# Tuning a helical minibinder against a UspA domain

The target is a UspA domain-containing protein from Pseudomonadota, a member of the universal stress protein family. The site combines its C-terminal strand, a neighbouring helix and its N-terminus.

Target sequence: MYRKILTPVDLAHRDRLSRAVDTAVDLAGHWGIPLVLVGVTEAAPSAVAHNPQEYRQKLEAYAGEISGARGVAVEAKAYTAHDPATQIDDTILKAVEETGADLVVMASHVPGLASHVPGLGDALVPSHGGRLASHAAVSVFLVR

Starting minibinder, 71 residues: SREEEARITIDFLLSMLNVLEQMRGVAERYLRTGDEEEFRRRMRNLIELAAMIVPQFLREMAEERERERRS

Computed backbone of the complex, before any changes:
Amino acid sequence: MYRKILTPVDLAHRDRLSRAVDTAVDLAGHWGIPLVLVGVTEAAPSAVAHNPQEYRQKLEAYAGEISGARGVAVEAKAYTAHDPATQIDDTILKAVEETGADLVVMASHVPGLASHVPGLGDALVPSHGGRLASHAAVSVFLVR
Amino acid sequence: SREEEARITIDFLLSMLNVLEQMRGVAERYLRTGDEEEFRRRMRNLIELAAMIVPQFLREMAEERERERRS
């Protein structure tokens, strides 16, 4: 039985990631387990937030919005990274360790046909899933 | 449309292949470590995850076919 789900979110494009979040919320509700939304921001001002504290507040508001609408325990964990785009995989692994999540549900961006061939798919798993899927303590559900 | 049904099917197959590869990894780790409790726990979890992917696929396909009938 899974105990906690972790889902990375891009707060700048949260409406575009609703399929992965909806799936995570459905699973969390089905199993009666909590969901952690993980966001990664830079210290410098961005389109989403002027600073990491404001980013955290917005991520917490998003988690509360989902929790209120869907009746699932949802928490937020915000991380600061120098370059969020290149550090997302390492940050997800850190978040898994810190939260004790045992299932990661995240969006997939695998573009090609080769990823659906058994054996070959391991070699072509997206960077977000490849290192994470090999982690001994966590399962990964890649949502398209 | 038939194209959208094919996309829904591809998404389902990719998700299931990923779960099967994780199952293979769990089994290979058991062969190296002999840790039966870890194997049973992680395999059961992955089987339960796979079991949730199937009804999700069936619902999405049924919804697409209903949209086609209404259009």

All structures and binding effects below are computed, so experiments might tell a different story. Each mutant is made from the incumbent, the best design so far, and compared with it. Mutations always refer to the binder, which meets the target with two helices.

## 1. L14Q/L17R/E21N/N45M

L14Q/L17R/E21N/N45M is a poorer predicted binder than the start. On helix 2, methionine keeps N45's packing against target M1 and Y2, but the hydrogen bonds to both disappear. On helix 1, position 14 moves from target R144 to L142, while 17 and 21 make no lasting contact. The binder shifts, gaining some polar contacts and losing others, and no single mutation can be blamed.

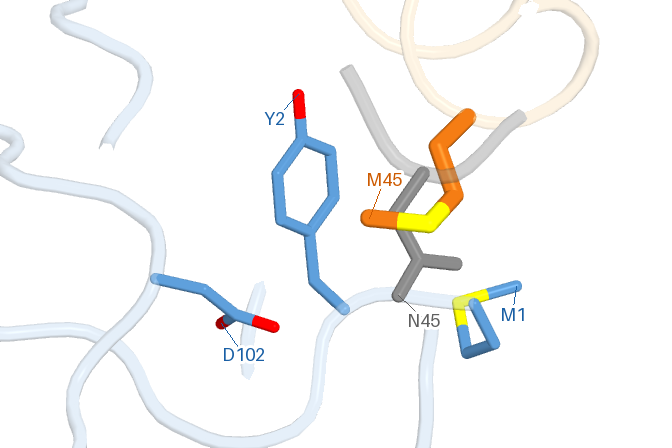
N45M near target M1, Y2 and D102, with the old side chain gray, the new one orange and target residues blue. In every panel, a dashed line is a polar contact in that particular model; only those that persist from model to model count as bonds in the text.

## 2. D11Y/N45I

D11Y/N45I gives a far poorer predicted binder. In the start, D11 lies against target R144, and N45 hydrogen-bonds to the backbone of target M1. An isoleucine side chain cannot make that bond, which may contribute, but the mutant has no reliable placement to inspect.

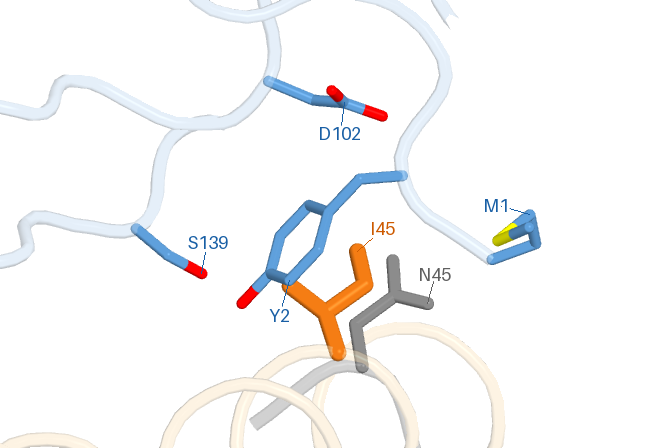
N45I laid onto the earlier pose, beside target M1, Y2, D102 and S139.

## 3. L49F

With L49F alone, the design becomes a much poorer predicted binder. L49, on helix 2, nestles among target Y2, L103 and F141, whereas the mutant finds no convincing binding position. Phenylalanine is also hydrophobic, so the likely problem is fitting a larger, rigid ring into that space.

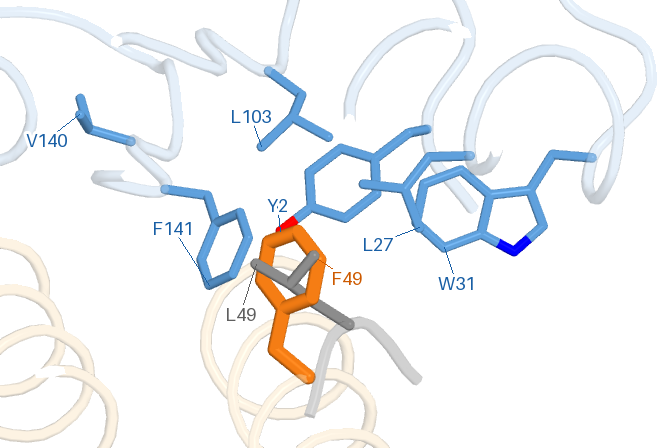
L49F among target Y2, L27, W31, L103 and F141.

## 4. L46F/M52F

L46F/M52F is a better predicted binder and becomes the incumbent. On helix 2, L46 only grazes target Y2 and S139, while F46 rests against S139. Position 52 trades target L27, H30 and W31 for D26 and L27, and binder R42 gains a hydrogen bond to the backbone of target V138. The rings may fill the interface more fully, though this pair cannot separate their contributions.

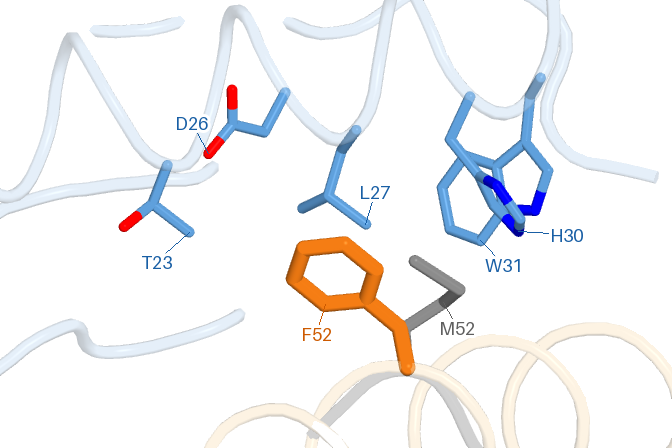
M52F beside target D26, L27, H30 and W31.

## 5. R29S/F46K

R29S/F46K produces a far poorer predicted binder. K46 hydrogen-bonds to target S139 in place of the ring's packing, and position 29 loses a faint contact with target A136. The binder moves, and its R42 no longer bonds to target V138. A flexible, charged side chain may be a poor substitute for the ring, although R29S could share the blame.

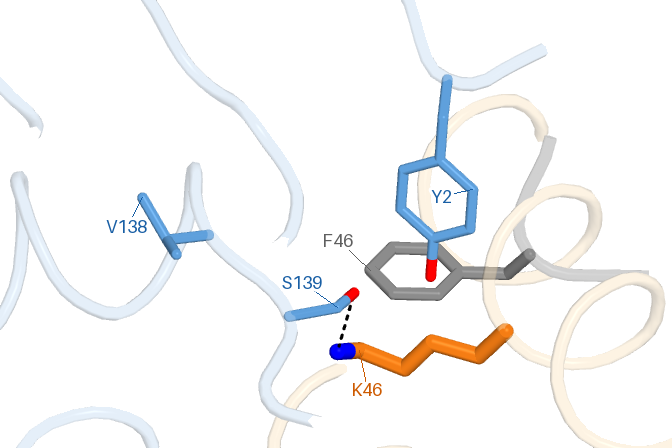
F46K with target Y2, V138 and S139.

## 6. F12Y

F12Y makes a better predicted binder and is carried forward with F46 and F52. F12, on helix 1, has no persistent target contact, and tyrosine only brushes target R19. Binder S15 and V19, however, both gain packing against target F141. The benefit may therefore be indirect, coming from how helix 1 sits.

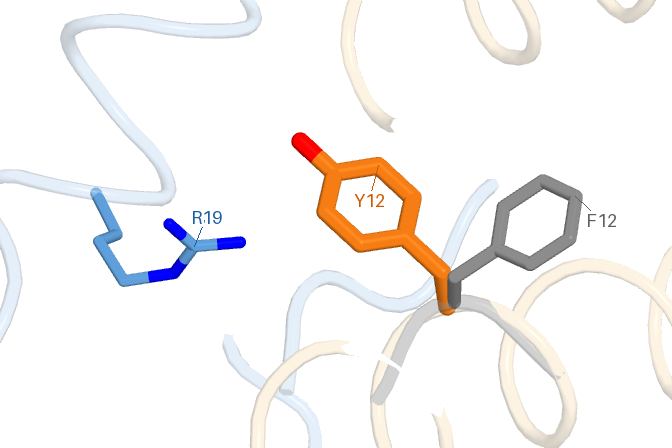
F12Y near target R19, with the old binder laid onto the new pose.

## 7. F46L/F52M

The double reversion F46L/F52M is a poorer predicted binder than the incumbent. L46 keeps only marginal contact with target Y2 and S139, and M52 reaches target W31 but leaves D26. As the binder shifts, its V19 leaves target F141 and its R42 loses the bond to target V138. The aromatic pair appears to remain useful alongside Y12.

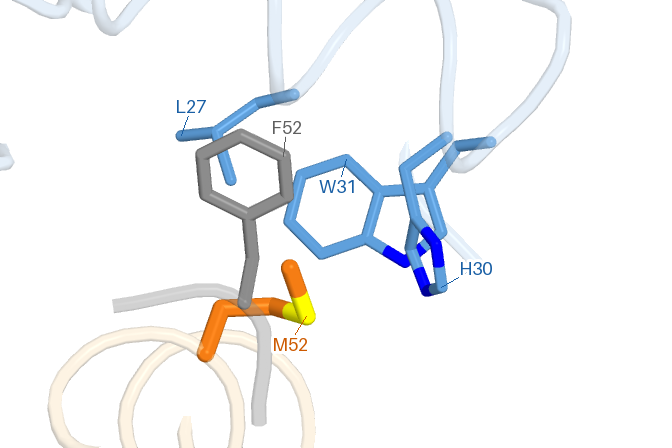
F52M by target L27, H30 and W31, with the old binder overlaid on the new pose.

## 8. E21A/Q56L

Combining E21A/Q56L yields a poorer predicted binder. A21 picks up target L124, which the glutamate did not steadily touch. On helix 2, Q56 skims target T23, and leucine does little more, skimming T23 and D26. In the altered pose, binder R59 gains a salt bridge to target D26, but binder V19 loses target F141. These contacts offer no clear explanation.

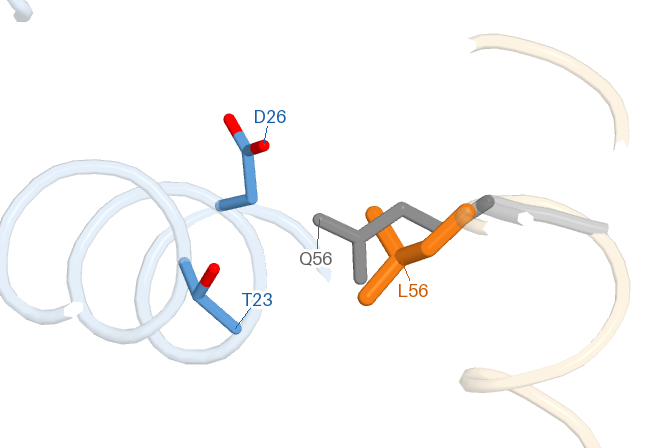
Q56L near target T23 and D26, with the old binder laid onto the new pose.

## 9. S15Y/V19F/R42V/E48L

S15Y/V19F/R42V/E48L is a much poorer predicted binder. Y15 spreads along target F141 through R144 and keeps the hydrogen bond to the L142 backbone. F19 stays on target F141, and L48 firms up a marginal contact with target W31. V42, however, gives up arginine's hydrogen bonds to the backbone of target A136 and V138. That loss, or the shifted pose, may outweigh the added packing.

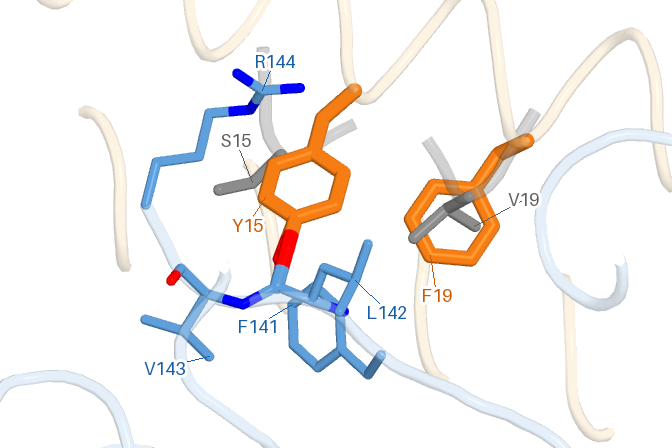
S15Y and V19F alongside target F141, L142, V143 and R144.

## 10. L14E/F52M

The L14E/F52M mutant comes out as a poorer predicted binder. E14 replaces leucine's packing against target R144 with a salt bridge and also bonds to the backbone of target L113. M52 retains target L27 and H30 but loses D26, and the binder shifts. The new charge pair looks favorable, so the cost may lie at position 52.

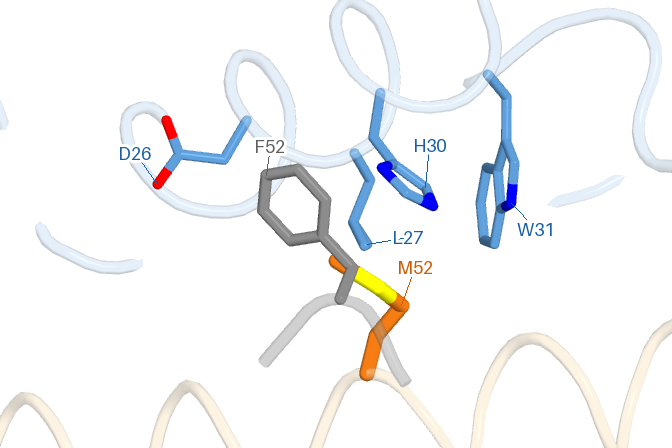
F52M with target D26, L27, H30 and W31.

## 11. F52M

F52M by itself also gives a poorer predicted binder. Methionine exchanges target D26 for W31 while keeping L27 and H30. The binder settles differently, with its V19, R42 and L49 losing packing against target F141, A137 and L27, respectively. In this background phenylalanine is preferred, possibly because it supports the incumbent's pose.

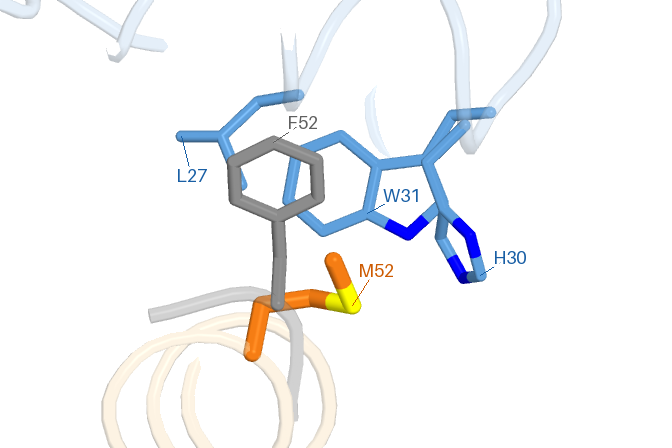
F52M beside target L27, H30 and W31, with the old binder superposed on the new pose.

## 12. E21A

E21A alone makes a far poorer predicted binder. Neither side chain holds a steady target contact, so direct interactions do not explain it. The pose changes, and binder S15 and V19 both come away from target F141. A residue can evidently matter without being part of the contact surface.

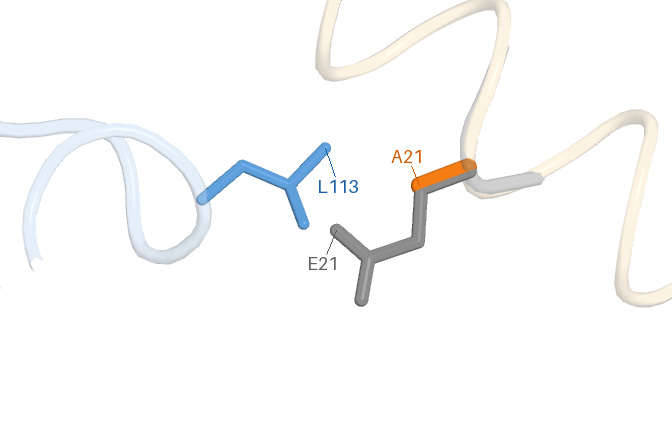
E21A and target L113, with the old binder laid onto the new pose.

## 13. F46L

The single reversion F46L is a much poorer predicted binder. Packing against target S139 dwindles to a light touch, the binder moves, and its R42 loses the hydrogen bond to target V138. That bond also vanishes in mutants 5 and 7, suggesting that the ring helps position R42. The penalty is larger than for F46L/F52M, so these effects do not simply add.

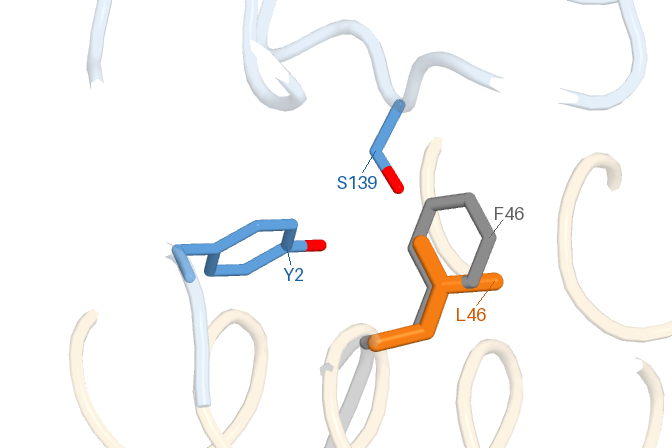
F46L near target Y2 and S139, with the old binder overlaid on the new pose.

## 14. L14D/F52M/P55L/Q56L

L14D/F52M/P55L/Q56L is a better predicted binder, and all four mutations pass into the incumbent. D14 turns packing against target R144 into a salt bridge. L56 reaches target F141, where glutamine only grazed T23, and M52 lies against target L27, H30 and W31. In the shifted pose, binder L49 returns to target Y2 and L103, and binder R59 pairs with target D26.

Position 55 makes no steady contact before or after, but proline disrupts helical hydrogen bonding, so replacing it may regularize helix 2. That could explain why L56 reaches F141 here and not in mutant 8. No mutation can take sole credit, and F52M may simply be tolerated.

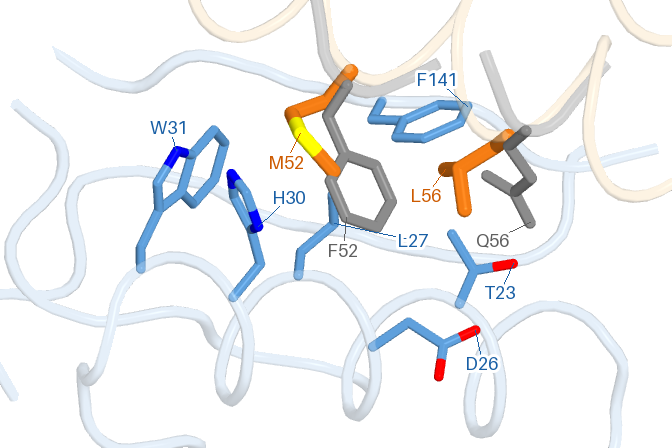
F52M and Q56L with target T23, D26, L27, H30, W31 and F141.

## 15. D11Q/D14G/N18R/L49Y

D11Q/D14G/N18R/L49Y leaves a far poorer predicted binder, with no dependable pose. It removes both acidic residues facing target R144, enlarges the residue on target L142, and puts a ring where L49 meets target Y2, L103 and F141. Glycine may also destabilize helix 1. The result echoes L49F, although any of these mutations could contribute.

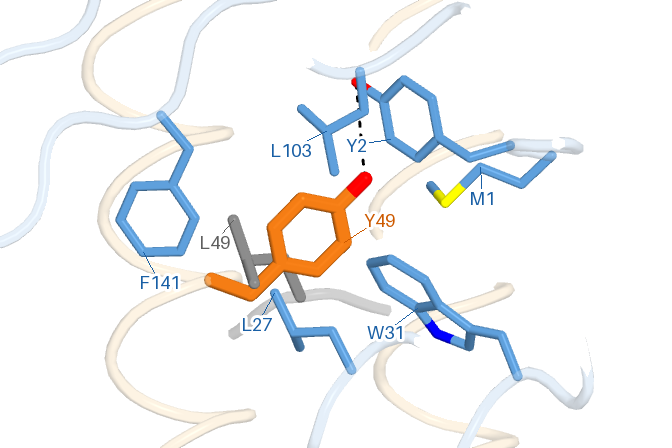
L49Y among target Y2, L27, W31, L103 and F141.

## 16. M52K

Introducing M52K gives a poorer predicted binder. Lysine still lies against target L27 and H30 but loses methionine's contact with W31. Its carbon chain can mimic part of methionine, while its charged tip probably suits this largely nonpolar patch less well.

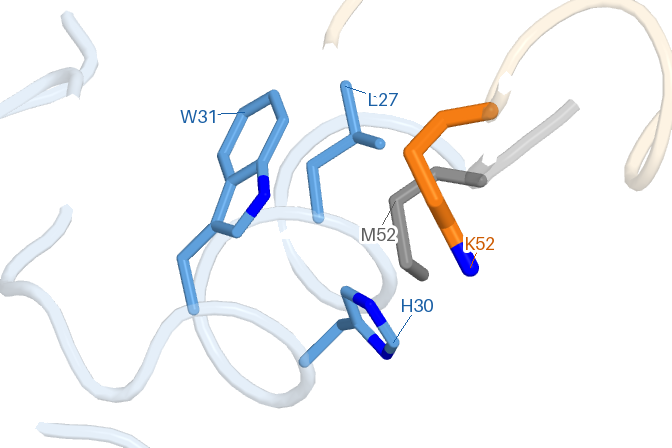
M52K beside target L27, H30 and W31.

## 17. G25V/M52W

G25V/M52W is a poorer predicted binder than the incumbent. Tryptophan likewise keeps target L27 and H30 and loses W31, so its extra bulk brings no new partner. Position 25, on helix 1, has no lasting target contact with either side chain, but an indirect effect of valine cannot be excluded.

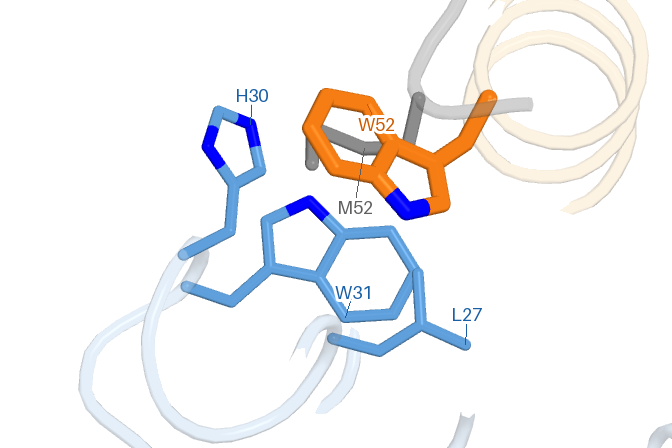
M52W beside target L27, H30 and W31.

## The best design and what the target favors

Mutant 14 is the best overall and a far better predicted binder than the start, from which it differs by F12Y/L14D/L46F/P55L/Q56L.

Final sequence: SREEEARITIDYLDSMLNVLEQMRGVAERYLRTGDEEEFRRRMRNFIELAAMIVLLFLREMAEERERERRS

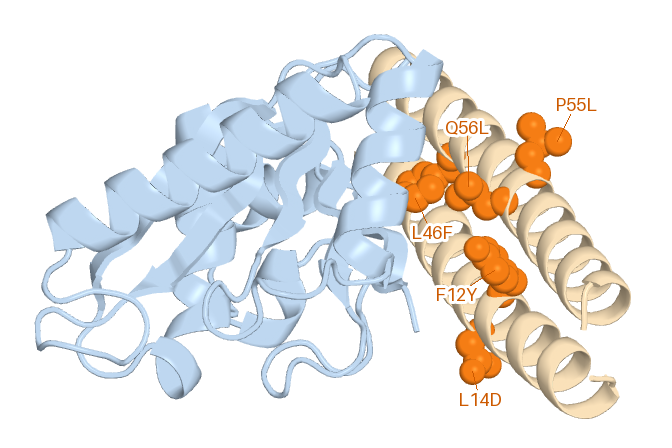
The final complex, with the target pale blue, the binder pale orange and side chains that differ from the start as orange spheres.

The predictions favor a mostly aliphatic core on helix 2: binder L49, I53 and L56 gather around target F141, with L49 also meeting target Y2 and L103. Position 46 favors phenylalanine against target S139. Position 52 suits a hydrophobic side chain on target L27 and H30. Phenylalanine beats methionine there in the earlier background, although the best design carries methionine.

Around this core, the favored design uses polar side chains to engage the target's backbone: binder S15 bonds to L142, Q22 to V140, R42 to A136 and V138, and N45 to M1. Complementary charges complete the interface, with binder D14, R59 and E60 pairing with target R144, D26 and R19, respectively. Binder Y12 and E21 are favored despite little direct contact, and avoiding proline at 55 may help.

The predictions argue against aromatic rings at 49, losing the ring at 46, lysine at 52 and alanine at 21. Combined mutants also caution, less firmly, against tryptophan at 52 and against trading the hydrogen bonds of R42 or N45 for hydrophobic side chains.